The target is a polysaccharide deacetylase family protein from Actinomycetes.

Target sequence: MAATFFLTGKWVEQYPEVTRRLAASPNFELANHTYGHLAFTGDCYGLPRIERRKMTGDVADTFDIVAGYGGRQTRYFRFPGLCHDRTALAELAPLGLTVVDGDVVSGDPFATAWRPIVRAVLDNVRPGSVIVLHVTEANAPMTDEALPHILAGLAERGLEPAALSEVLGTA

Starting binder: MAEDESEEYDPELGVTLFRILGVPPLPPDHGPAGERARVTVEVDPADEERVLRYARLIAEAAAEVRRALARR

Predicted complex (target, then binder):
């Protein structure tokens, strides 16, 4: 498997055909990025905040939505903006999910040029690194240009693009 | 464009420790498959063509590296 896709439930409901194509591919696994991409903390990059009482339902519903597509299902979850605190973690703990941060964050949502995105990844990437990329309207032109250069740089370094489960698996 | 022109760049975004809620940190990859980098893609909101392009490019890149390693 070459990558893990963190999907919002809202996006999946809007694009069922694309979701089905990702789920059918042996190259990808699917993970949870909340239903509505709301912040689970205060002060999270200006994102609107979810009510505490809605956190568990938001995440649980998104697992159910994605599960309907089959394919390589995961219990992986990533917070919007990587923003989490003790309260949000406690609310989600009963769901038995794996919270995934990242150790090589591209900075692509905030970039005004594509070359800094490439450098943020390639200057920091090591064997086993977790690279964070985004496909969003906010960063579309810069990340779209950066991606082929990032992938070429991984190839030059002999680093195979892999899904989280390729390394999160039990020894 | 110089790398220090990104005024919106969060310095903490350059390095983030991997964390797993309720489980130990990820072990290093010690498998015989050699060197790997995990690629994670967050999607919201985006059009379908961009997502499919990312998926295709990443899968092609993984296959190319795998073929190159197999020749060694």
């Amino acid at each position: 498997m070459a990558a893990t896709f963190f999907l919002t439930g809202k996006w999946v409901e809007q694009y069922p055909e694309v979701t089905r194509r990702l789920a059918a591919s042996p190259n990808f696994e699917l993970a949870n990025h909340t239903y509505g991409h709301l912040a689970f903390t205060g002060d999270c990059y200006g994102l609107p905040r979810i009510e505490r009482r809605k956190m568990t339902g938001d995440v649980a519903d998104t697992f159910d939505i994605v599960a309907g597509y089959g394919g390589r299902q995961t219990r992986y979850f990533r917070f919007p903006g990587l923003c989490h605190d003790r309260t949000a973690l406690a609310e989600l703990a009963p769901l038995g999910l794996t919270v995934v941060d990242g150790d090589v964050v591209s900075g692509d949502p905030f970039a005004t040029a594509w070359r800094p995105i490439v450098r943020a990844v390639l200057d920091n990437v090591r064997p086993g690194s977790v690279i964070v990329l985004h496909v969003t309207e906010a960063n579309a032109p810069m990340t779209d240009e950066a991606l082929p250069h990032i992938l070429a740089g991984l190839a030059e370094r002999g680093l195979e693009p892999a899904a989280l489960s390729e390394v999160l698996g039990t020894a | 464009m110089a790398e220090d022109e990104s005024e919106e760049y969060d310095p903490e975004l350059g390095v983030t420790l991997f964390r797993i809620l309720g489980v130990p940190p990820l072990p290093p990859d010690h498998g015989p498959a050699g060197e790997r980098a995990r690629v994670t893609v967050e999607v919201d909101p985006a059009d379908e063509e961009r997502v499919l392009r990312y998926a295709r490019l990443i899968a092609e890149a993984a296959a190319e590296v795998r073929r190159a390693l197999a020749r060694r």

All structures and binding effects here are computed estimates that only experiments could confirm.

## Design 1

Problem: Will the target be bound less tightly after L13Q and V43S than by the starting binder, the first baseline?

Solution: Yes, far less tightly, by prediction. Binder Val43, in the strand, rests against target Phe5, Leu7 and Trp11, while loop residue Leu13 has no lasting contact. Small, polar serine probably suits that hydrophobic patch poorly, but the variant has no reliable modelled pose to show it.

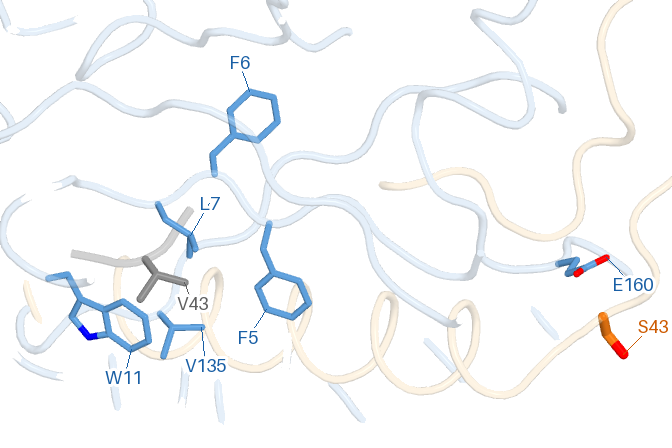
V43S overlaid on the baseline pose near target Phe5, Leu7 and Trp11, with the old side chain gray, the new one orange and target residues blue. Dashes in these pictures mark polar contacts in a single prediction; the discussion ignores those that don't recur across predictions.

## Design 2

Problem: Explain briefly how E35M and R38N change binding.

Solution: They erode predicted binding. Binder Met35, in the loop, keeps its backbone bond to target Glu160 and adds contact with Gly158. In the strand, Asn38 still meets target Val130, Leu164 and Val167 but loses arginine's contacts with Gly128. Either mutation could be responsible.

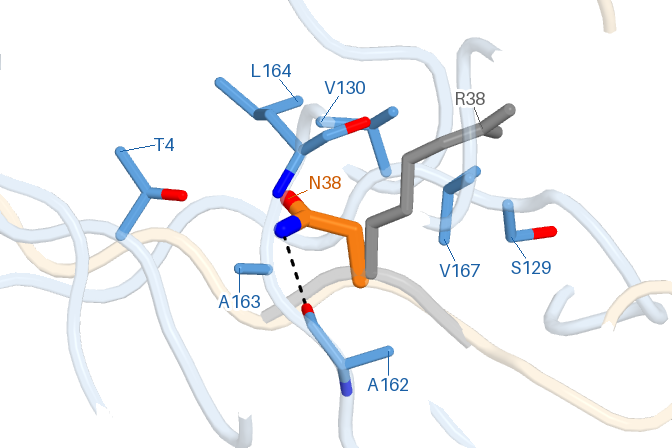
R38N beside target Val130, Leu164 and Val167.

## Design 3

Problem: True or false: compared with the baseline, I20N and V41T change binding very little.

Solution: False; predicted binding deteriorates sharply. Binder Ile20, in the loop, only grazes target Val99, whereas Val41 pairs with the target's strand and leans on Phe5. Threonine's hydroxyl may be unwelcome in that nonpolar spot, though no dependable pose emerges.

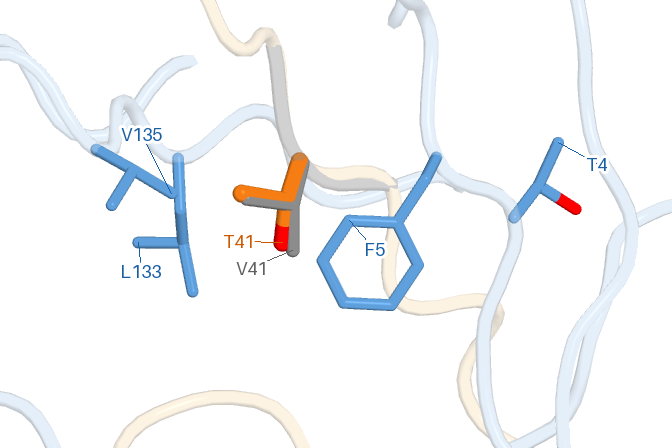
V41T near target Phe5, Leu133 and Val135.

## Design 4

Problem: Do T16V and A46F make the binder bind better?

Solution: No, it is predicted to bind much worse. Binder Thr16 touches target Asp101. Ala46, between strand and helix, makes a backbone hydrogen bond to target Trp11 and contacts Val135. A phenyl ring might crowd this turn, but the variant's placement is too uncertain to tell.

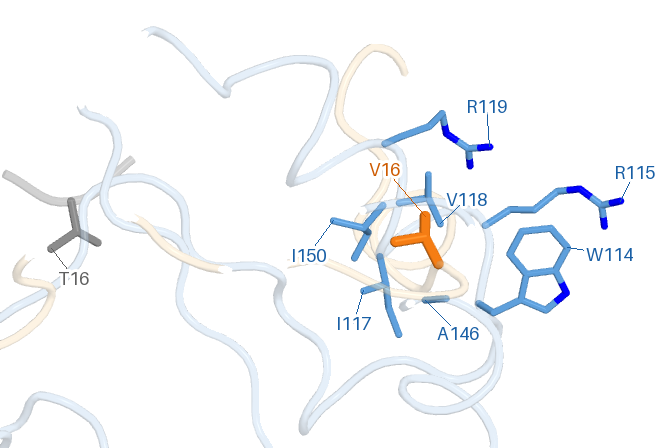
T16V overlaid on the baseline pose, with target Trp114, Ile117 and Val118 drawn.

## Design 5

Problem: How should the Y54F, A55L variant rank against the baseline?

Solution: Far below it in predicted binding, with no trustworthy pose. In the binder's helix, Tyr54 lies against target Val135, Thr143 and Leu147 and hydrogen bonds to Asp144, while Ala55 fits against Phe5 and Phe28. Removing the hydroxyl, overfilling alanine's space, or both could explain the drop.

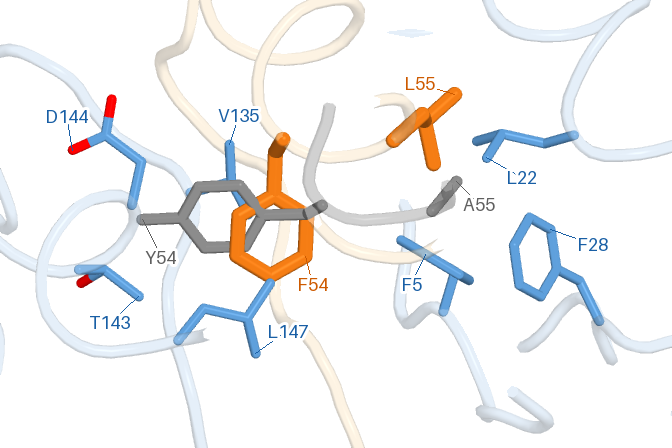
Y54F and A55L among target Phe5, Phe28, Asp144 and Leu147.

## Design 6

Problem: Will the target be bound less tightly after E8M and T40W?

Solution: Yes, much less tightly, in the prediction. Binder Glu8 has no regular partner, but Thr40 sits mid-strand against target Phe6 and Leu164, hydrogen bonding to Arg78 and the Ile131 backbone. Tryptophan is probably too large here, although the variant yields no credible pose.

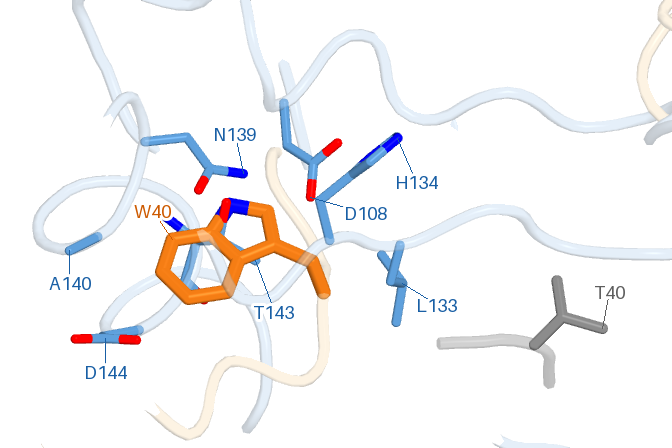
T40W overlaid on the baseline pose, with target Leu133, His134 and Thr143 drawn.

## Design 7

Problem: What do T16S and P32R do to binding?

Solution: They boost predicted binding, and this design becomes the baseline. Binder Ser16 gives up threonine's contact with target Asp101, and neither proline nor arginine at loop position 32 holds a persistent contact. The contacts do not explain the gain.

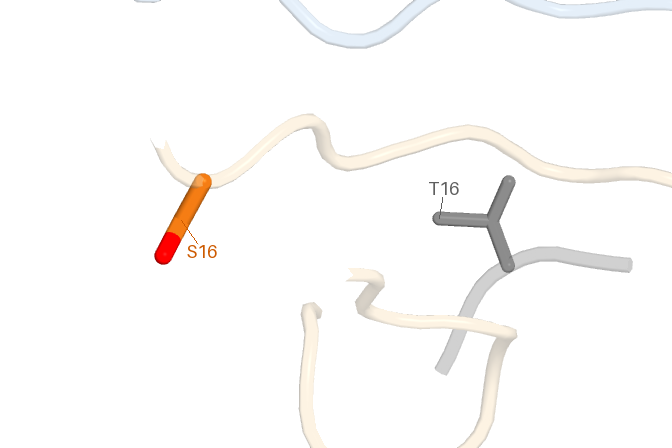
T16S with the old binder overlaid on the new pose, and no target residue close enough to draw.

## Design 8

Problem: True or false: E12A and P45D make little difference to binding.

Solution: False; predicted binding improves, so both join the baseline. Binder Ala12 drops a salt bridge to target Arg86. Just past the strand, Asp45 replaces proline's backbone link to target Glu137 with contact and a hydrogen bond to that residue's backbone. Binder Val43 gains contacts with target Thr8 and Val135, and Arg19 bridges to Asp101. A more flexible turn may seat the strand better.

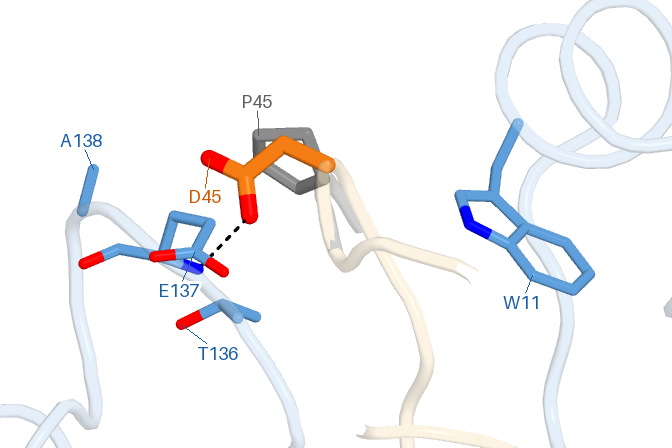
P45D beside target Trp11, Thr136 and Glu137.

## Design 9

Problem: Does binding go up with A12E and F18L?

Solution: No, predicted binding stays about the same, and the baseline stands. Restored binder Glu12 only brushes target Arg86. Leu18 scarcely reaches target Val99, with which Phe18 shared a backbone bond, and binder Arg19 loses its salt bridge. These loop contacts appear to matter little.

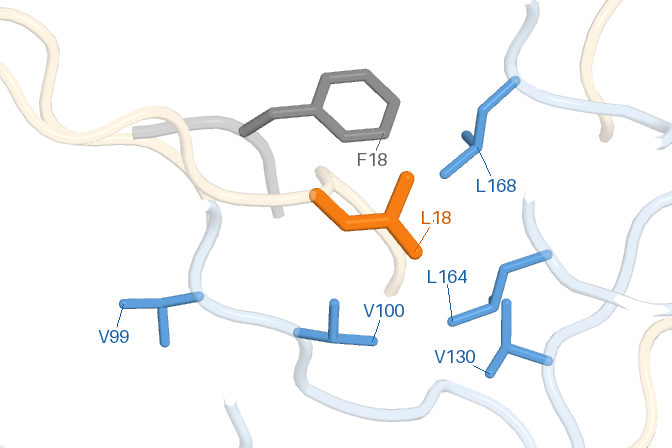
F18L near target Val99 and Val100, with the old binder overlaid on the new pose.

## Design 10

Problem: Where does the V43A, D44L variant rank against the baseline?

Solution: Below it in predicted binding. Binder Ala43 keeps contact with target Trp11 but loses Phe5, Leu7 and Val135. Leu44 still touches target His37 but lacks aspartate's hydrogen bond to Thr8. Both losses plausibly loosen the strand's end.

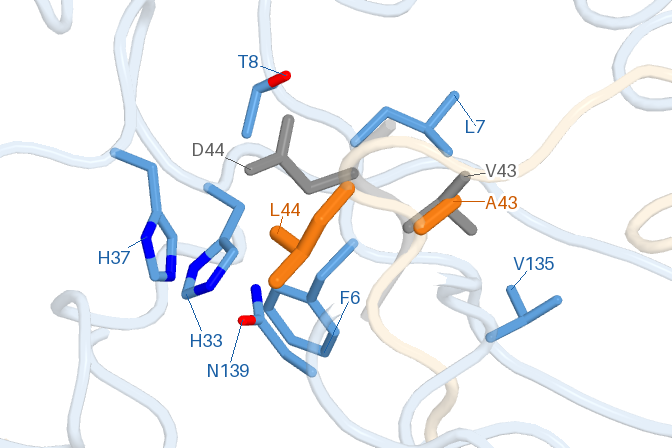
V43A and D44L near target Leu7, Thr8, His37 and Val135.

## Design 11

Problem: Will V41N and V65R leave the target less tightly bound?

Solution: Yes, predicted binding is far weaker. Binder Asn41 keeps the strand pairing and adds a bond to the target's Thr4 backbone, but loses Val135. Late in the helix, Arg65 trades contact with target Ala155 for Gly158. The new hydrogen bonds may not repay the cost of putting polar groups in nonpolar sites.

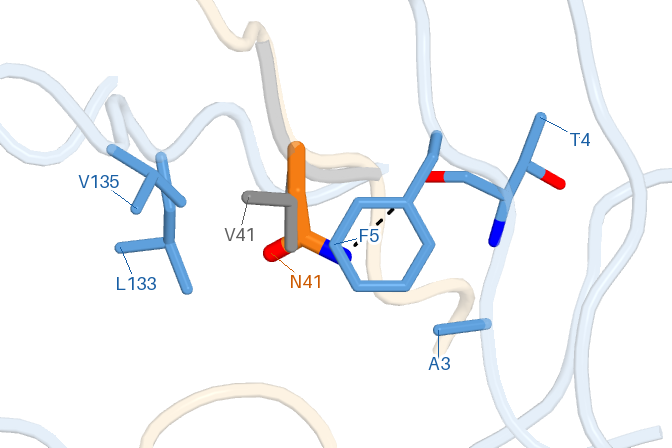
V41N near target Thr4, Phe5 and Val135.

## Design 12

Problem: Explain briefly how G22N and R36Y affect binding.

Solution: They leave predicted binding roughly as is, and neither is kept. Binder Asn22, in the loop, just skims target Asp103. At the strand's start, Tyr36 loses arginine's salt bridge to target Glu160 but keeps the backbone bond to Gly128. That bridge seems dispensable, perhaps because binder Arg32 now supplies one.

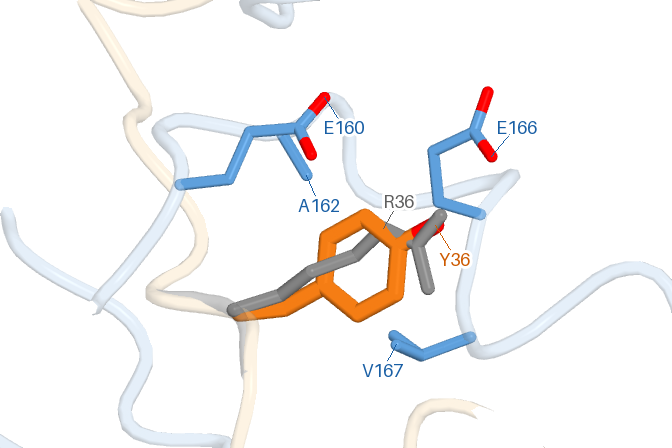
R36Y beside target Glu160 and Ala162.

## Design 13

Problem: True or false: binding hardly changes with S16T and D45P.

Solution: False; predicted binding deteriorates greatly with these two reversions. Binder Thr16 gains contacts with target Thr98 and Val99, but Pro45 makes only glancing contact with Glu137. Binder Val43 loses target Val135, and Asp44 its bond to Thr8. Together with Design 8, this suggests that aspartate suits the turn better than proline, though neither design isolates it.

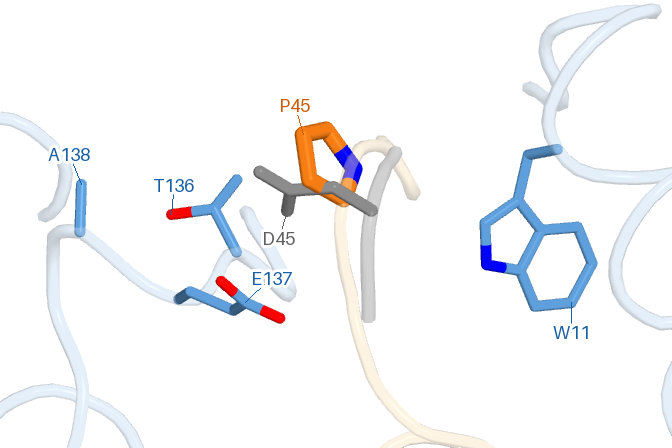
D45P beside target Trp11, Thr136 and Glu137.

## Design 14

Problem: Do R38M and I58W improve binding?

Solution: No, binding is predicted to worsen. Binder Met38 keeps the strand pairing but loses arginine's bond to the target's Ala163 backbone. In the helix, Trp58 retains isoleucine's contacts with target Ala2, Ala3 and Leu151 and adds others, including Phe28 and Leu147. Meanwhile binder Val43 and Val51 lose target Val135, so the bulk may shift the fit.

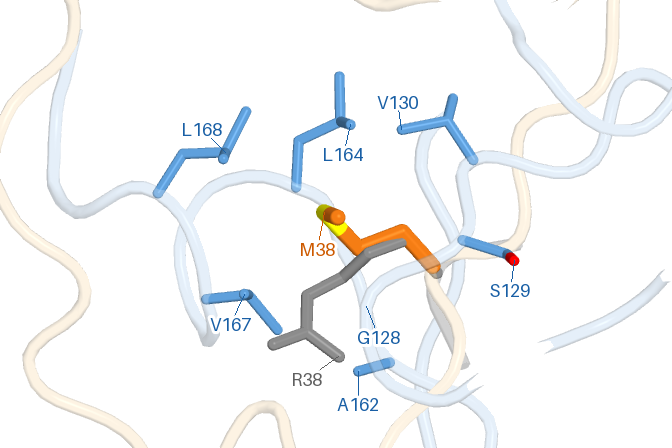
R38M among target Val130, Leu164, Val167 and Leu168.

## Design 15

Problem: How does the R36Y, V39Y variant rank against the baseline?

Solution: Far below it in predicted binding. Binder Tyr36 again loses the bridge to target Glu160. In the strand, Val39 touches target Ala3 and Pro161, whereas Tyr39 also pushes among Ile131, Leu133, Leu147 and Leu151. Since R36Y is tolerated in Design 12, V39Y is the likelier cause, perhaps by wedging a large, polar-tipped ring into a hydrophobic core.

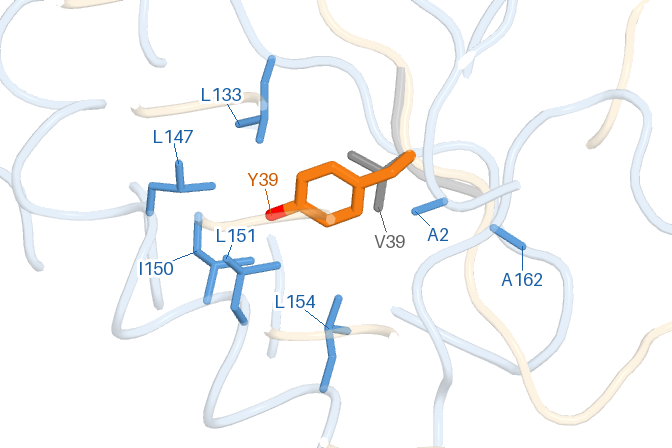
V39Y among target Leu133, Leu147, Leu151 and Leu154.

## Design 16

Problem: Will the target be held less tightly after E35I and V41A?

Solution: Yes, less tightly, by prediction. Binder Ile35 preserves the backbone bond to target Glu160. Ala41 keeps the strand pairing and Phe5 contact but no longer reaches target Val135, probably leaving a gap that valine fills.

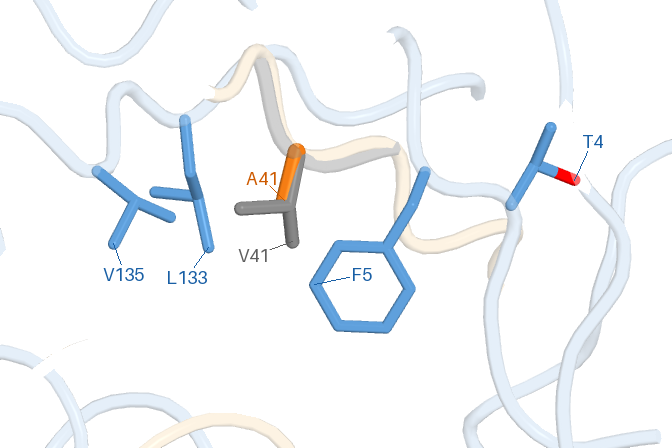
V41A near target Phe5, Leu133 and Val135.

## What the predictions favor

The best binder is Design 8, which carries E12A, T16S, P32R and P45D and is predicted to bind far better than the start.

Final binder: MAEDESEEYDPALGVSLFRILGVPPLPPDHGRAGERARVTVEVDDADEERVLRYARLIAEAAAEVRRALARR

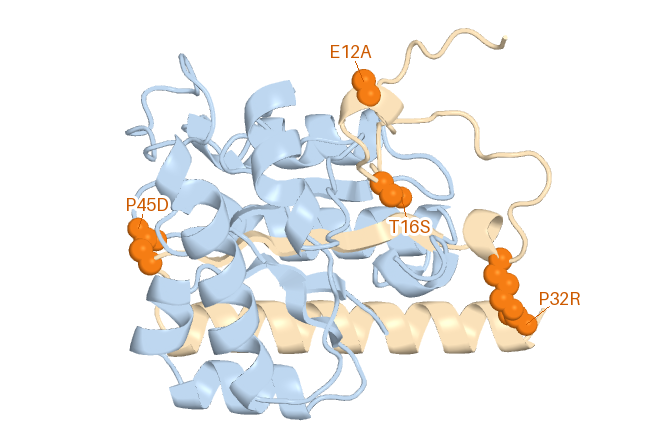
The final complex, with the target pale blue, the binder pale orange and side chains that differ from the start as orange spheres.

Mutations come in pairs, so single-position preferences are inferences. The predictions favor a binder strand at positions 36–44 that pairs with the target's backbone along Thr4–Thr8 and Ser129–Val135. Valine suits binder positions 39, 41 and 43, and compact, polar Thr40 serves target Arg78. Binder Glu42, never varied, links target His33, Arg78 and His134. Arg38 is best retained, as are Asp44 and Asp45 for hydrogen bonds to target Thr8 and Glu137.

In the binder's helix, the predictions favor keeping Tyr54 against target Asp144, small Ala55, and aliphatic Ile58 and Val65. Loop positions 12, 18 and 22 and strand position 36 appear more forgiving. They disfavor polar or smaller residues at 41 and 43, proline at 45, and large rings at 39, 40, 46 and 58, even where those add contacts.